Scientist: The target is a bacterial ATP-binding protein, or possibly one domain of it: MKQWLNNFKLALIQEDVDKLEILLDELDVKNFVKNLVKSQPSEEMLKENVKDIFYQLQALLQEAIVLIDQKKKTKAFEIQKFQKALTYVRS

The starting binder is a 90-residue minibinder: MTLEEVKEKAKEYSSPDGVDKYLELLREIAAKKFIEENSDNYKELIEELADILLDYTDMVPFKSTRDRLKVLAGIINVFISIIEVIEENS

Predicted starting complex, target first:
Amino acid sequence: MKQWLNNFKLALIQEDVDKLEILLDELDVKNFVKNLVKSQPSEEMLKENVKDIFYQLQALLQEAIVLIDQKKKTKAFEIQKFQKALTYVRS
Amino acid sequence: MTLEEVKEKAKEYSSPDGVDKYLELLREIAAKKFIEENSDNYKELIEELADILLDYTDMVPFKSTRDRLKVLAGIINVFISIIEVIEENS
Repeated sequence: MKQWLNNFKLALIQEDVDKLEILLDELDVKNFVKNLVKSQPSEEMLKENVKDIFYQLQALLQEAIVLIDQKKKTKAFEIQKFQKALTYVRS
Repeated sequence: MTLEEVKEKAKEYSSPDGVDKYLELLREIAAKKFIEENSDNYKELIEELADILLDYTDMVPFKSTRDRLKVLAGIINVFISIIEVIEENS
């Protein structure tokens, strides 16, 4: 749980999309939620801590979407630039 | 409509364009159940939502990592919304 979140943060910092994909394949949302709820020492702390963890996860997921969109845009631009260069050489 | 009926409708919404509609429906019905039952047992509601969402996501045929991230973010938003309803009505 905490290890998974730390690994996900690290993959974002490293901009490692392949590692993000591996982490998503390993994620078991049902067990994640059940273990998070089970690990809380009281019902009051459950509400606060579960909410905090979900906000953190939501922020990380949004950052991952931005990263993937940015990588896709950069790759398309480099391909377009290469294709234009190739056209110039052949003309 | 009950949560059990929403669970049974999961296949109806299993196309990629149905995901947002299903998550909105699930959020609305779960919130209604909590408010109507006036339950101290919100832990059980959260666990029931996790079961429903796990079964649902197995039905959705996503092929891109971006789509998987978007669906997961939507799922987390359902949980956040329900926790907020619980806090507002507890």

Where do they meet?

Colleague: All structures and binding effects here are computed predictions, and none is an experimental measurement. The target presents a helical surface with a hydrophobic strip, including Leu24, Val33, Val37, Phe54, Leu57 and Leu61, bordered by charged residues such as Asp25, Lys30, Lys34, Lys51 and Asp69. The binder covers it with its fourth and fifth helices. Each mutant is compared with the running best, initially the starting design.

Scientist: What does Asp51His do in the binder's fourth helix?

Colleague: Predicted binding is reduced. Asp51 forms a salt bridge with the target's Lys34, whereas histidine leans against the target's Lys30 and hydrogen-bonds to it. The binder's Asp55 gains a bridge to Lys30, but its Phe79 loses contact with the target's Val33. A mostly neutral ring probably suits this lysine-rich edge less well than a carboxylate, so Asp51 stays.

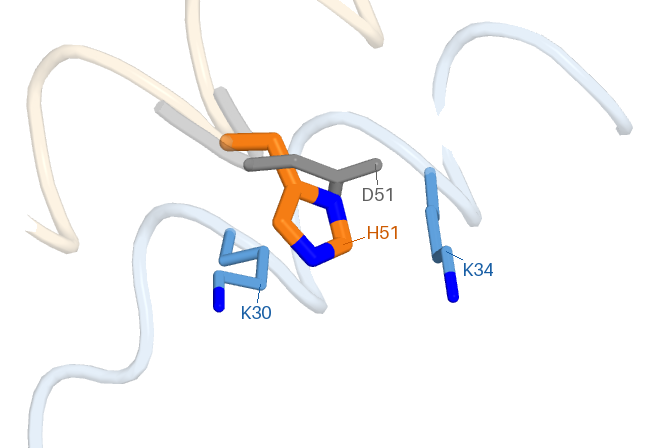
Asp51His beside the target's Lys30 and Lys34, with the old side chain gray, the new one orange and target residues blue. Throughout, dashed lines are the polar contacts of just the one model drawn; the discussion ignores those that don't recur across predictions.

Scientist: And Ser90Gln, at the binder's C-terminus?

Colleague: It ranks about the same. Serine only grazes the target's Lys47, and the longer glutamine reaches it with a hydrogen bond. Such a bond at a chain end may add little, since water competes for both partners. Serine is kept.

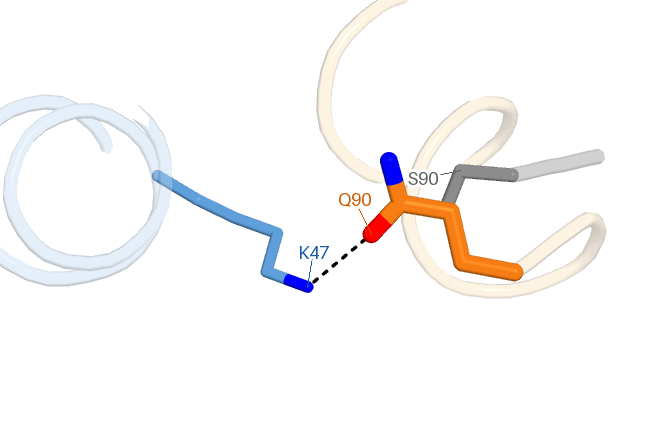
Ser90Gln with the target's Lys47.

Scientist: How does Ile46Leu fare, in the fourth helix?

Colleague: It ranks far worse. Ile46 makes only slight contact with the target's Val37, yet the leucine mutant has no reliably predicted binding arrangement. That light contact doesn't explain so large a drop. Isoleucine's branching near the backbone may help support the binder's own helices, but that is an inference. Ile46 remains.

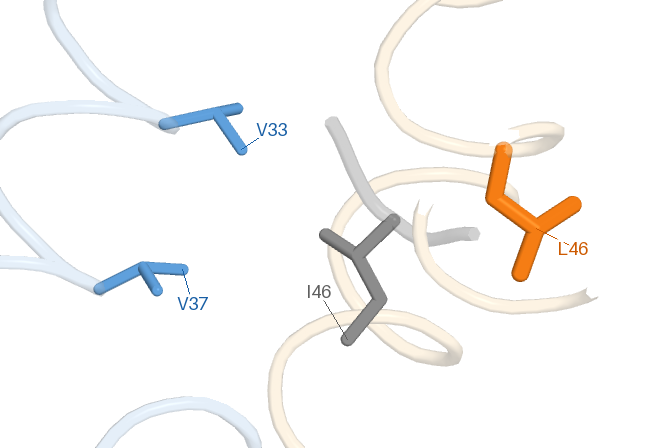
Ile46Leu, laid onto the earlier design's pose, near the target's Val33 and Val37.

Scientist: What about Ala73Gly, in the fifth helix?

Colleague: Predicted binding is unchanged. Alanine's methyl group rests on the target's Leu61, while glycine hardly reaches it. That small contact seems dispensable, but removing it brings no gain, so alanine stays.

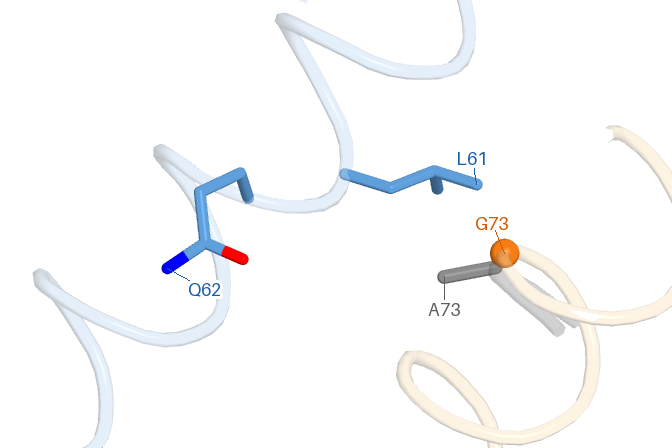
Ala73Gly facing the target's Leu61 and Gln62.

Scientist: One turn along that helix, what does Ile76Met do?

Colleague: It is predicted to be helpful, and the mutant becomes the running best. Isoleucine lies against the target's Phe54, Leu57 and Gln58, and methionine keeps the contacts with Phe54 and Leu57. Its flexible, unbranched chain may fit this hydrophobic patch more comfortably.

Contacts also shift elsewhere. The binder's Lys43 hydrogen-bonds to the backbone of the target's Gln40, its Asp51 settles against the target's Lys34, and its Asp55 bridges to the target's Lys30. The binder's Asn77 loses its hydrogen bond to Gln58. The gain could therefore reflect a wider adjustment of the interface.

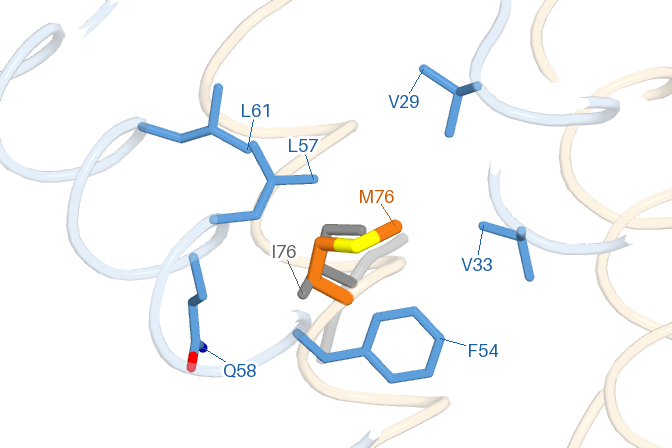
Ile76Met among the target's Val29, Val33, Phe54, Leu57, Gln58 and Leu61.

Scientist: With Met76 in place, what comes of Ala31Ser, in a binder loop?

Colleague: Predicted binding is improved, so Ser31 joins Met76 in the running best. Neither alanine nor serine has a lasting contact with the target. Elsewhere, the binder's Asp51 gains a salt bridge to the target's Lys30, and its Arg68 meets the target's Leu24 and hydrogen-bonds to that residue's backbone. The binder's Ala50 loses its packing against the target's Val33. Serine might alter the loop and nudge the helices, but no direct contact accounts for the result.

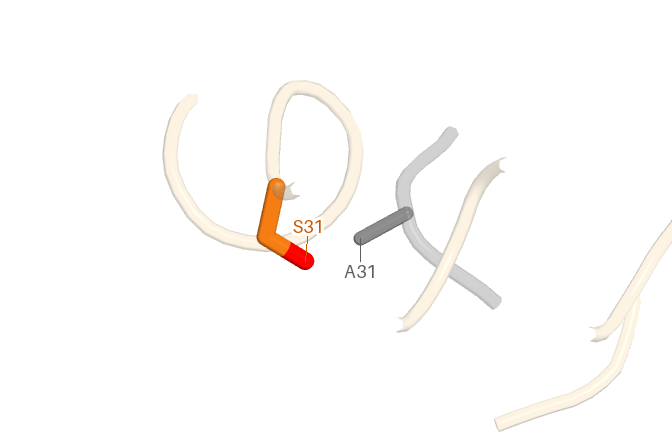
Ala31Ser, with the old binder laid onto the new pose and no target residue close enough to draw.

Scientist: What happens with Asn77Leu, in the fifth helix?

Colleague: It leaves predicted binding unchanged. In the running best, Asn77 again hydrogen-bonds to the target's Gln58. Leucine cannot make that bond and merely brushes the glutamine, which suggests the bond contributes little. Asparagine is retained.

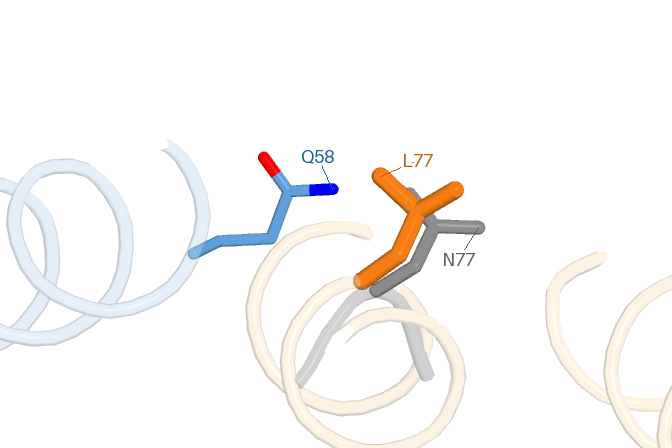
Asn77Leu beside the target's Gln58.

Scientist: And Ile86Leu, near the end of that helix?

Colleague: This one is predicted to be harmless. Isoleucine sits against the target's Glu43 and Lys47, while leucine meets Glu43 and Leu46. The exchange of neighbors appears to be an even trade, and Ile86 stays.

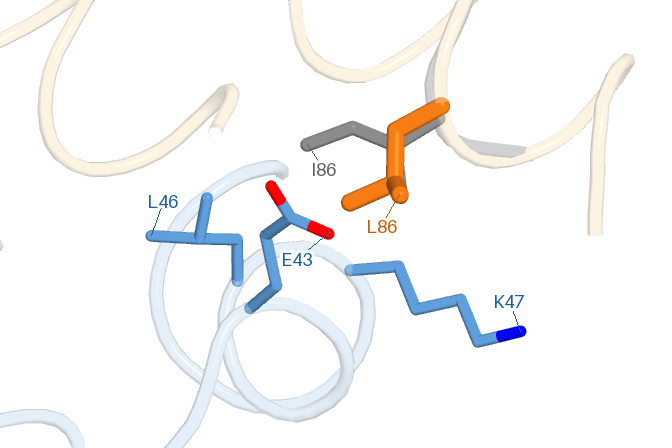
Ile86Leu with the target's Glu43, Leu46 and Lys47.

Scientist: How does Leu72Ile compare, in the middle of the helix?

Colleague: It ranks level with the running best. Leu72 now makes only glancing contact with the target's Leu24, Val29 and Leu61, and isoleucine rests more firmly on Leu61. Either aliphatic shape seems to suit this nonpolar area, so leucine remains.

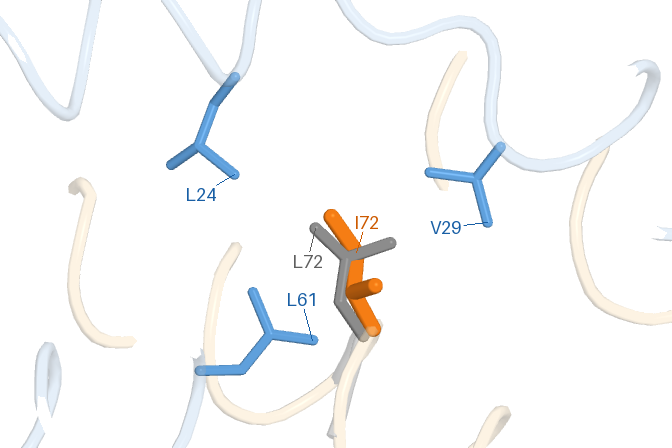
Leu72Ile near the target's Leu24, Val29 and Leu61.

Scientist: What is the effect of Glu87Gln, toward the binder's C-terminus?

Colleague: Predicted binding holds steady. Glutamate lies along the target's Lys47 and Lys51 and forms a salt bridge with Lys51. Glutamine keeps both contacts and substitutes a hydrogen bond for the bridge, so a neutral polar group apparently suffices. The design keeps Glu87.

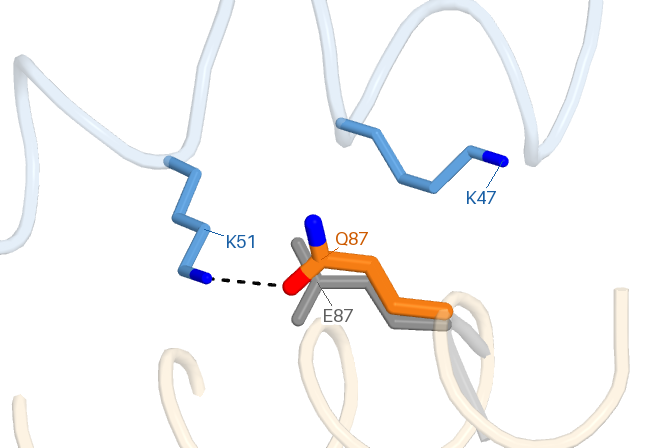
Glu87Gln with the target's Lys47 and Lys51.

Scientist: Back in the fourth helix, what about Ala50Glu?

Colleague: It is neither a better nor a poorer predicted binder. Alanine just skims the target's Lys30, Val33 and Lys34. Glutamate reaches Val33 and Lys34 more fully, though without a salt bridge. Meanwhile, the binder's Lys43 and Asp51 lose their packing against the target's Lys38 and Lys34, respectively. Gains and losses may cancel, and Ala50 stays.

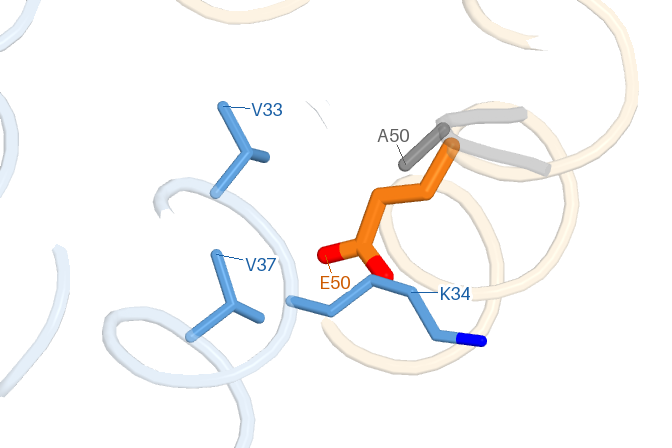
Ala50Glu beside the target's Val33, Lys34 and Val37.

Scientist: What does an aromatic ring do in Ile86Tyr?

Colleague: Predicted binding is unchanged. Tyrosine keeps isoleucine's contact with the target's Glu43 and trades Lys47 for Glu44, to which it also hydrogen-bonds. Possibly offsetting that bond, the binder's Met76, Ile83 and Ser90 lose their respective contacts with the target's Phe54, Val50 and Lys47. Tyrosine is not carried forward.

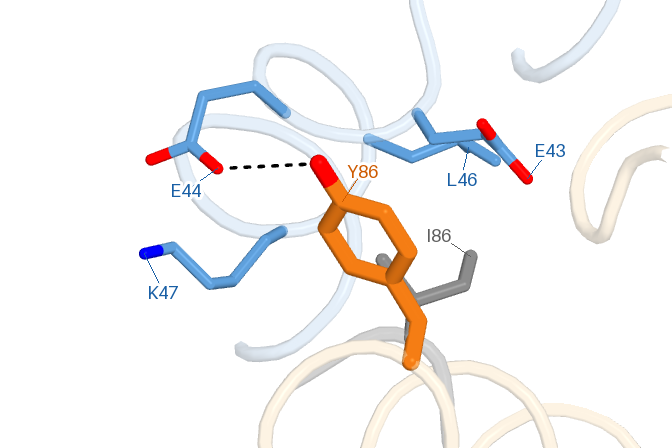
Ile86Tyr among the target's Glu43, Glu44, Leu46 and Lys47.

Scientist: And a smaller side chain there, Ile86Val?

Colleague: That too is predicted to be harmless. Valine still meets the target's Glu43 but no longer its Lys47. The binder also loses Ser90's hydrogen bond to Lys47 and Asp51's bridge to the target's Lys30. With leucine, tyrosine and valine all tolerated, position 86 looks like a forgiving edge. Isoleucine remains.

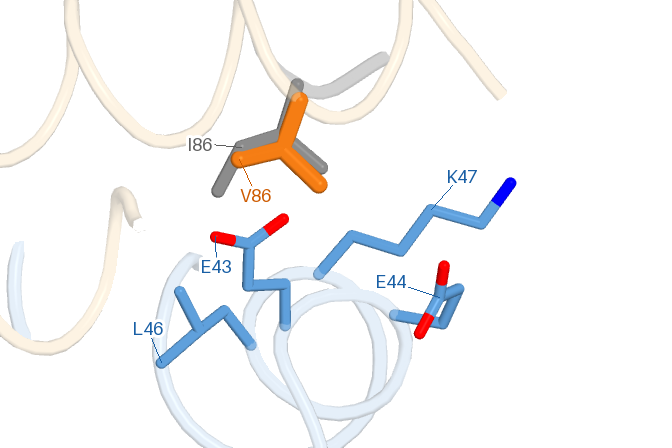
Ile86Val near the target's Glu43, Glu44, Leu46 and Lys47.

Scientist: How does Glu47Asn do, in the binder's fourth helix?

Colleague: Its ranking is about the same. Glutamate lies against the target's Val37, while the shorter asparagine only grazes the target's Lys34. The binder's Lys43 shifts from the target's Lys38 and Gln40 to Ser42 and Glu43. Its Ala50 gains contact with Lys34, and its Ile86 loses the target's Lys47. This region seems able to rearrange at little cost. Glu47 stays.

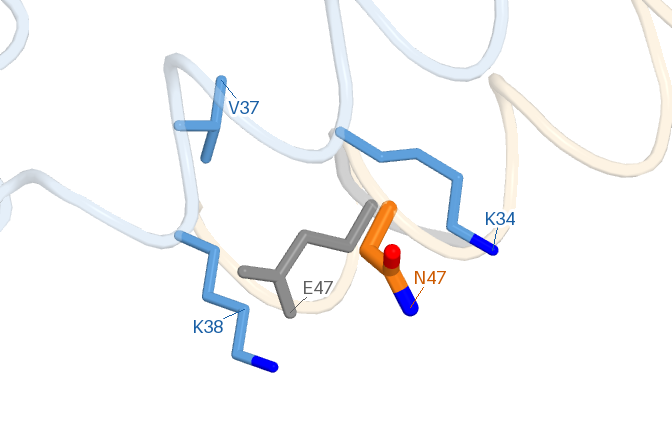
Glu47Asn with the target's Lys34, Val37 and Lys38.

Scientist: What follows from Met76Arg, in the fifth helix?

Colleague: It is a far poorer predicted binder. Methionine in the running best touches the target's Phe54, Leu57 and Gln58. Arginine keeps Phe54 and Gln58, even hydrogen-bonding to the backbone of Phe54 and to Gln58, but it loses Leu57. The binder's Lys43, Lys70 and Asn77 also lose their respective contacts with the target's Lys38, Ile65 and Gln58.

The likely problem is a charge stripped of water in a hydrophobic patch, a cost those hydrogen bonds may not repay. That fits with both isoleucine and methionine faring better here. Met76 is kept.

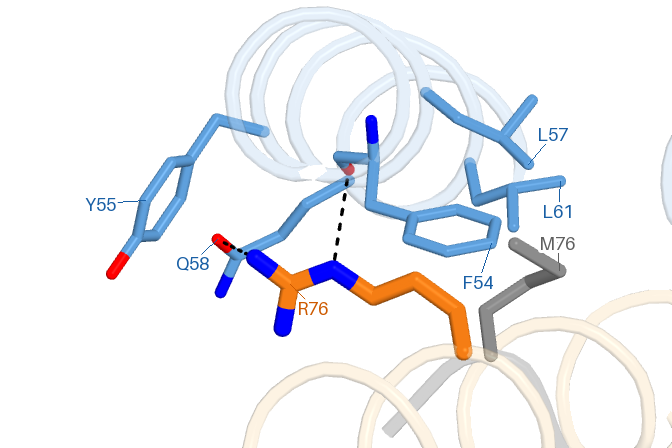
Met76Arg among the target's Phe54, Tyr55, Leu57, Gln58 and Leu61.

Scientist: Further along that helix, what about Glu84Asp?

Colleague: Predicted binding stays level. Glutamate hydrogen-bonds to the target's Tyr55, whereas aspartate forms a salt bridge with the target's Lys51. The binder's Ile86 loses contact with the target's Lys47. Each acid finds a polar partner, apparently of similar value, and Glu84 remains.

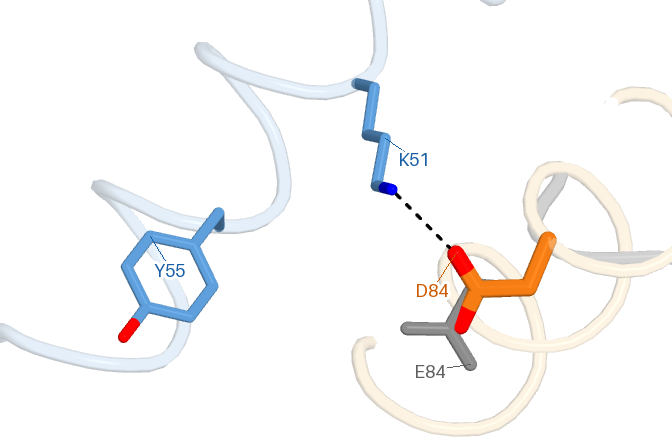
Glu84Asp with the target's Lys51 and Tyr55.

Scientist: What if the binder's position 47 is trimmed, with Glu47Ala?

Colleague: It is predicted to be harmless. Alanine gives up the contact with the target's Val37 and only brushes its Lys34 and Lys38. The binder's Lys43 again moves from Lys38 toward the target's Ser42 and Glu43, while its Asp51 and Ile86 lose their respective links to the target's Lys30 and Lys47. As with asparagine, neither glutamate's charge nor its length seems essential. Alanine is not adopted.

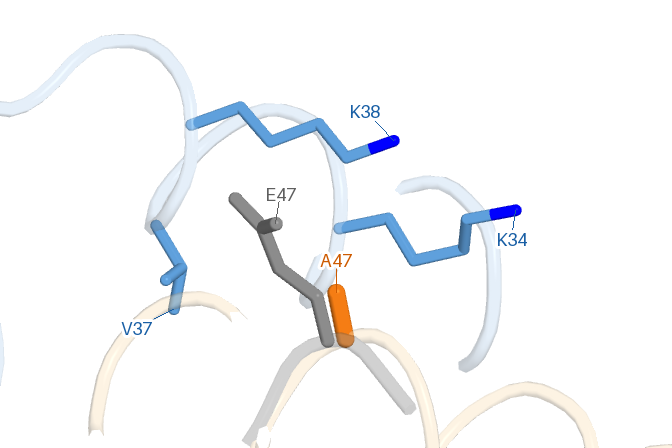
Glu47Ala near the target's Lys34, Val37 and Lys38.

Scientist: And Ala73Ser, in the fifth helix?

Colleague: Predicted binding is unchanged. Serine keeps alanine's contact with the target's Leu61 and adds a hydrogen bond to the target's Gln62. The new bond may only repay the hydroxyl's loss of water. Glycine, alanine and serine all appear acceptable, and alanine stays.

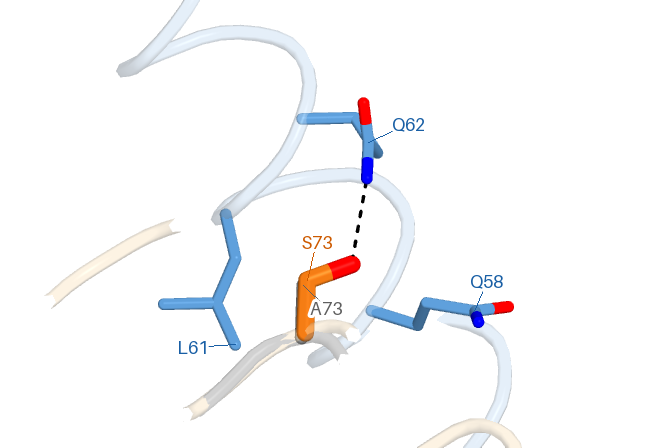
Ala73Ser beside the target's Gln58, Leu61 and Gln62.

Scientist: What does Asp40Glu do, in the loop before the fourth helix?

Colleague: It ranks about the same. Aspartate has only marginal contact with the target's Glu43, and glutamate has no consistent partner. The binder's Asp51 loses its bridge to the target's Lys30, again without evident cost. Position 40 seems peripheral, and aspartate is retained.

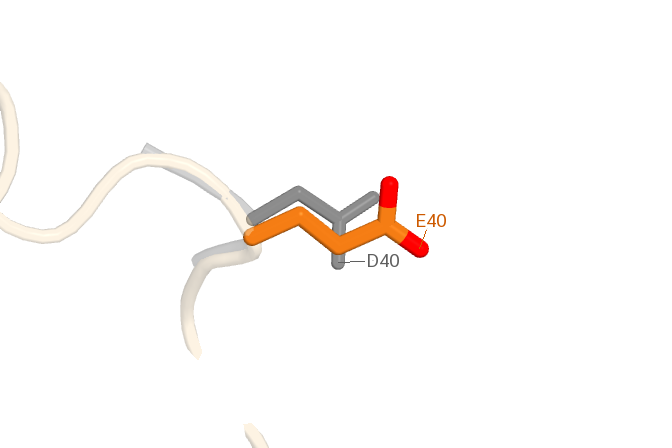
Asp40Glu, with no target residue close enough to draw.

Scientist: Which design is best overall?

Colleague: The one carrying Ala31Ser + Ile76Met. It ranks far better than the start, and its interface is predicted with confidence. Its sequence is: MTLEEVKEKAKEYSSPDGVDKYLELLREIASKKFIEENSDNYKELIEELADILLDYTDMVPFKSTRDRLKVLAGIMNVFISIIEVIEENS

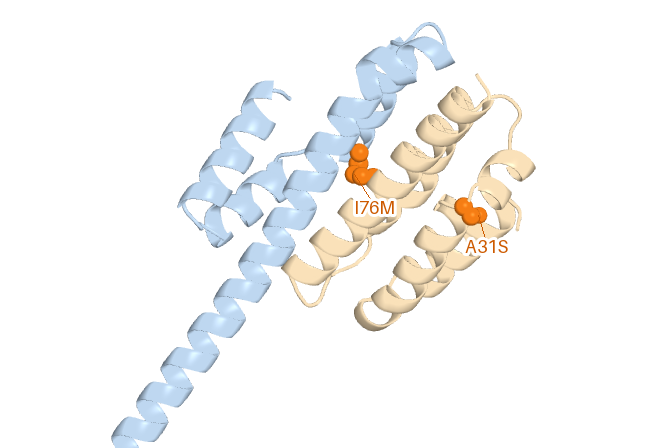
The whole final complex, with the target pale blue, the binder pale orange and the side chains that differ from the start as orange spheres.

Scientist: So what does this target want from a binder?

Colleague: The predictions favor a hydrophobic center with polar edges. At binder position 76, methionine does best of the residues tried, against the target's Phe54 and Leu57. The binder's Phe79, Ile80 and Ile83 surround that same phenylalanine, its Leu54 covers the target's Val29 and Val33, and its Leu69 meets the target's Leu24, Leu61 and Ile65. These look like jobs for nonpolar side chains, though that rests on contacts alone.

At the edges, the predictions favor an acid at binder position 51, facing the target's Lys34 and Lys30. The binder's Asp55 also pairs with Lys30, and its Arg66 and Arg68 pair with the target's Asp69 and Asp25, though none of those is tested by mutation. Isoleucine at binder position 46 and serine at 31 are favored for reasons the contacts leave unclear.

Binder positions 40, 47, 50, 72, 73, 77, 84, 86, 87 and 90 tolerate the substitutions tried, and extra hydrogen bonds there bring no clear predicted gain. The changes to avoid are arginine in the hydrophobic patch at 76, leucine at 46 and, less severely, histidine in place of the acid at 51.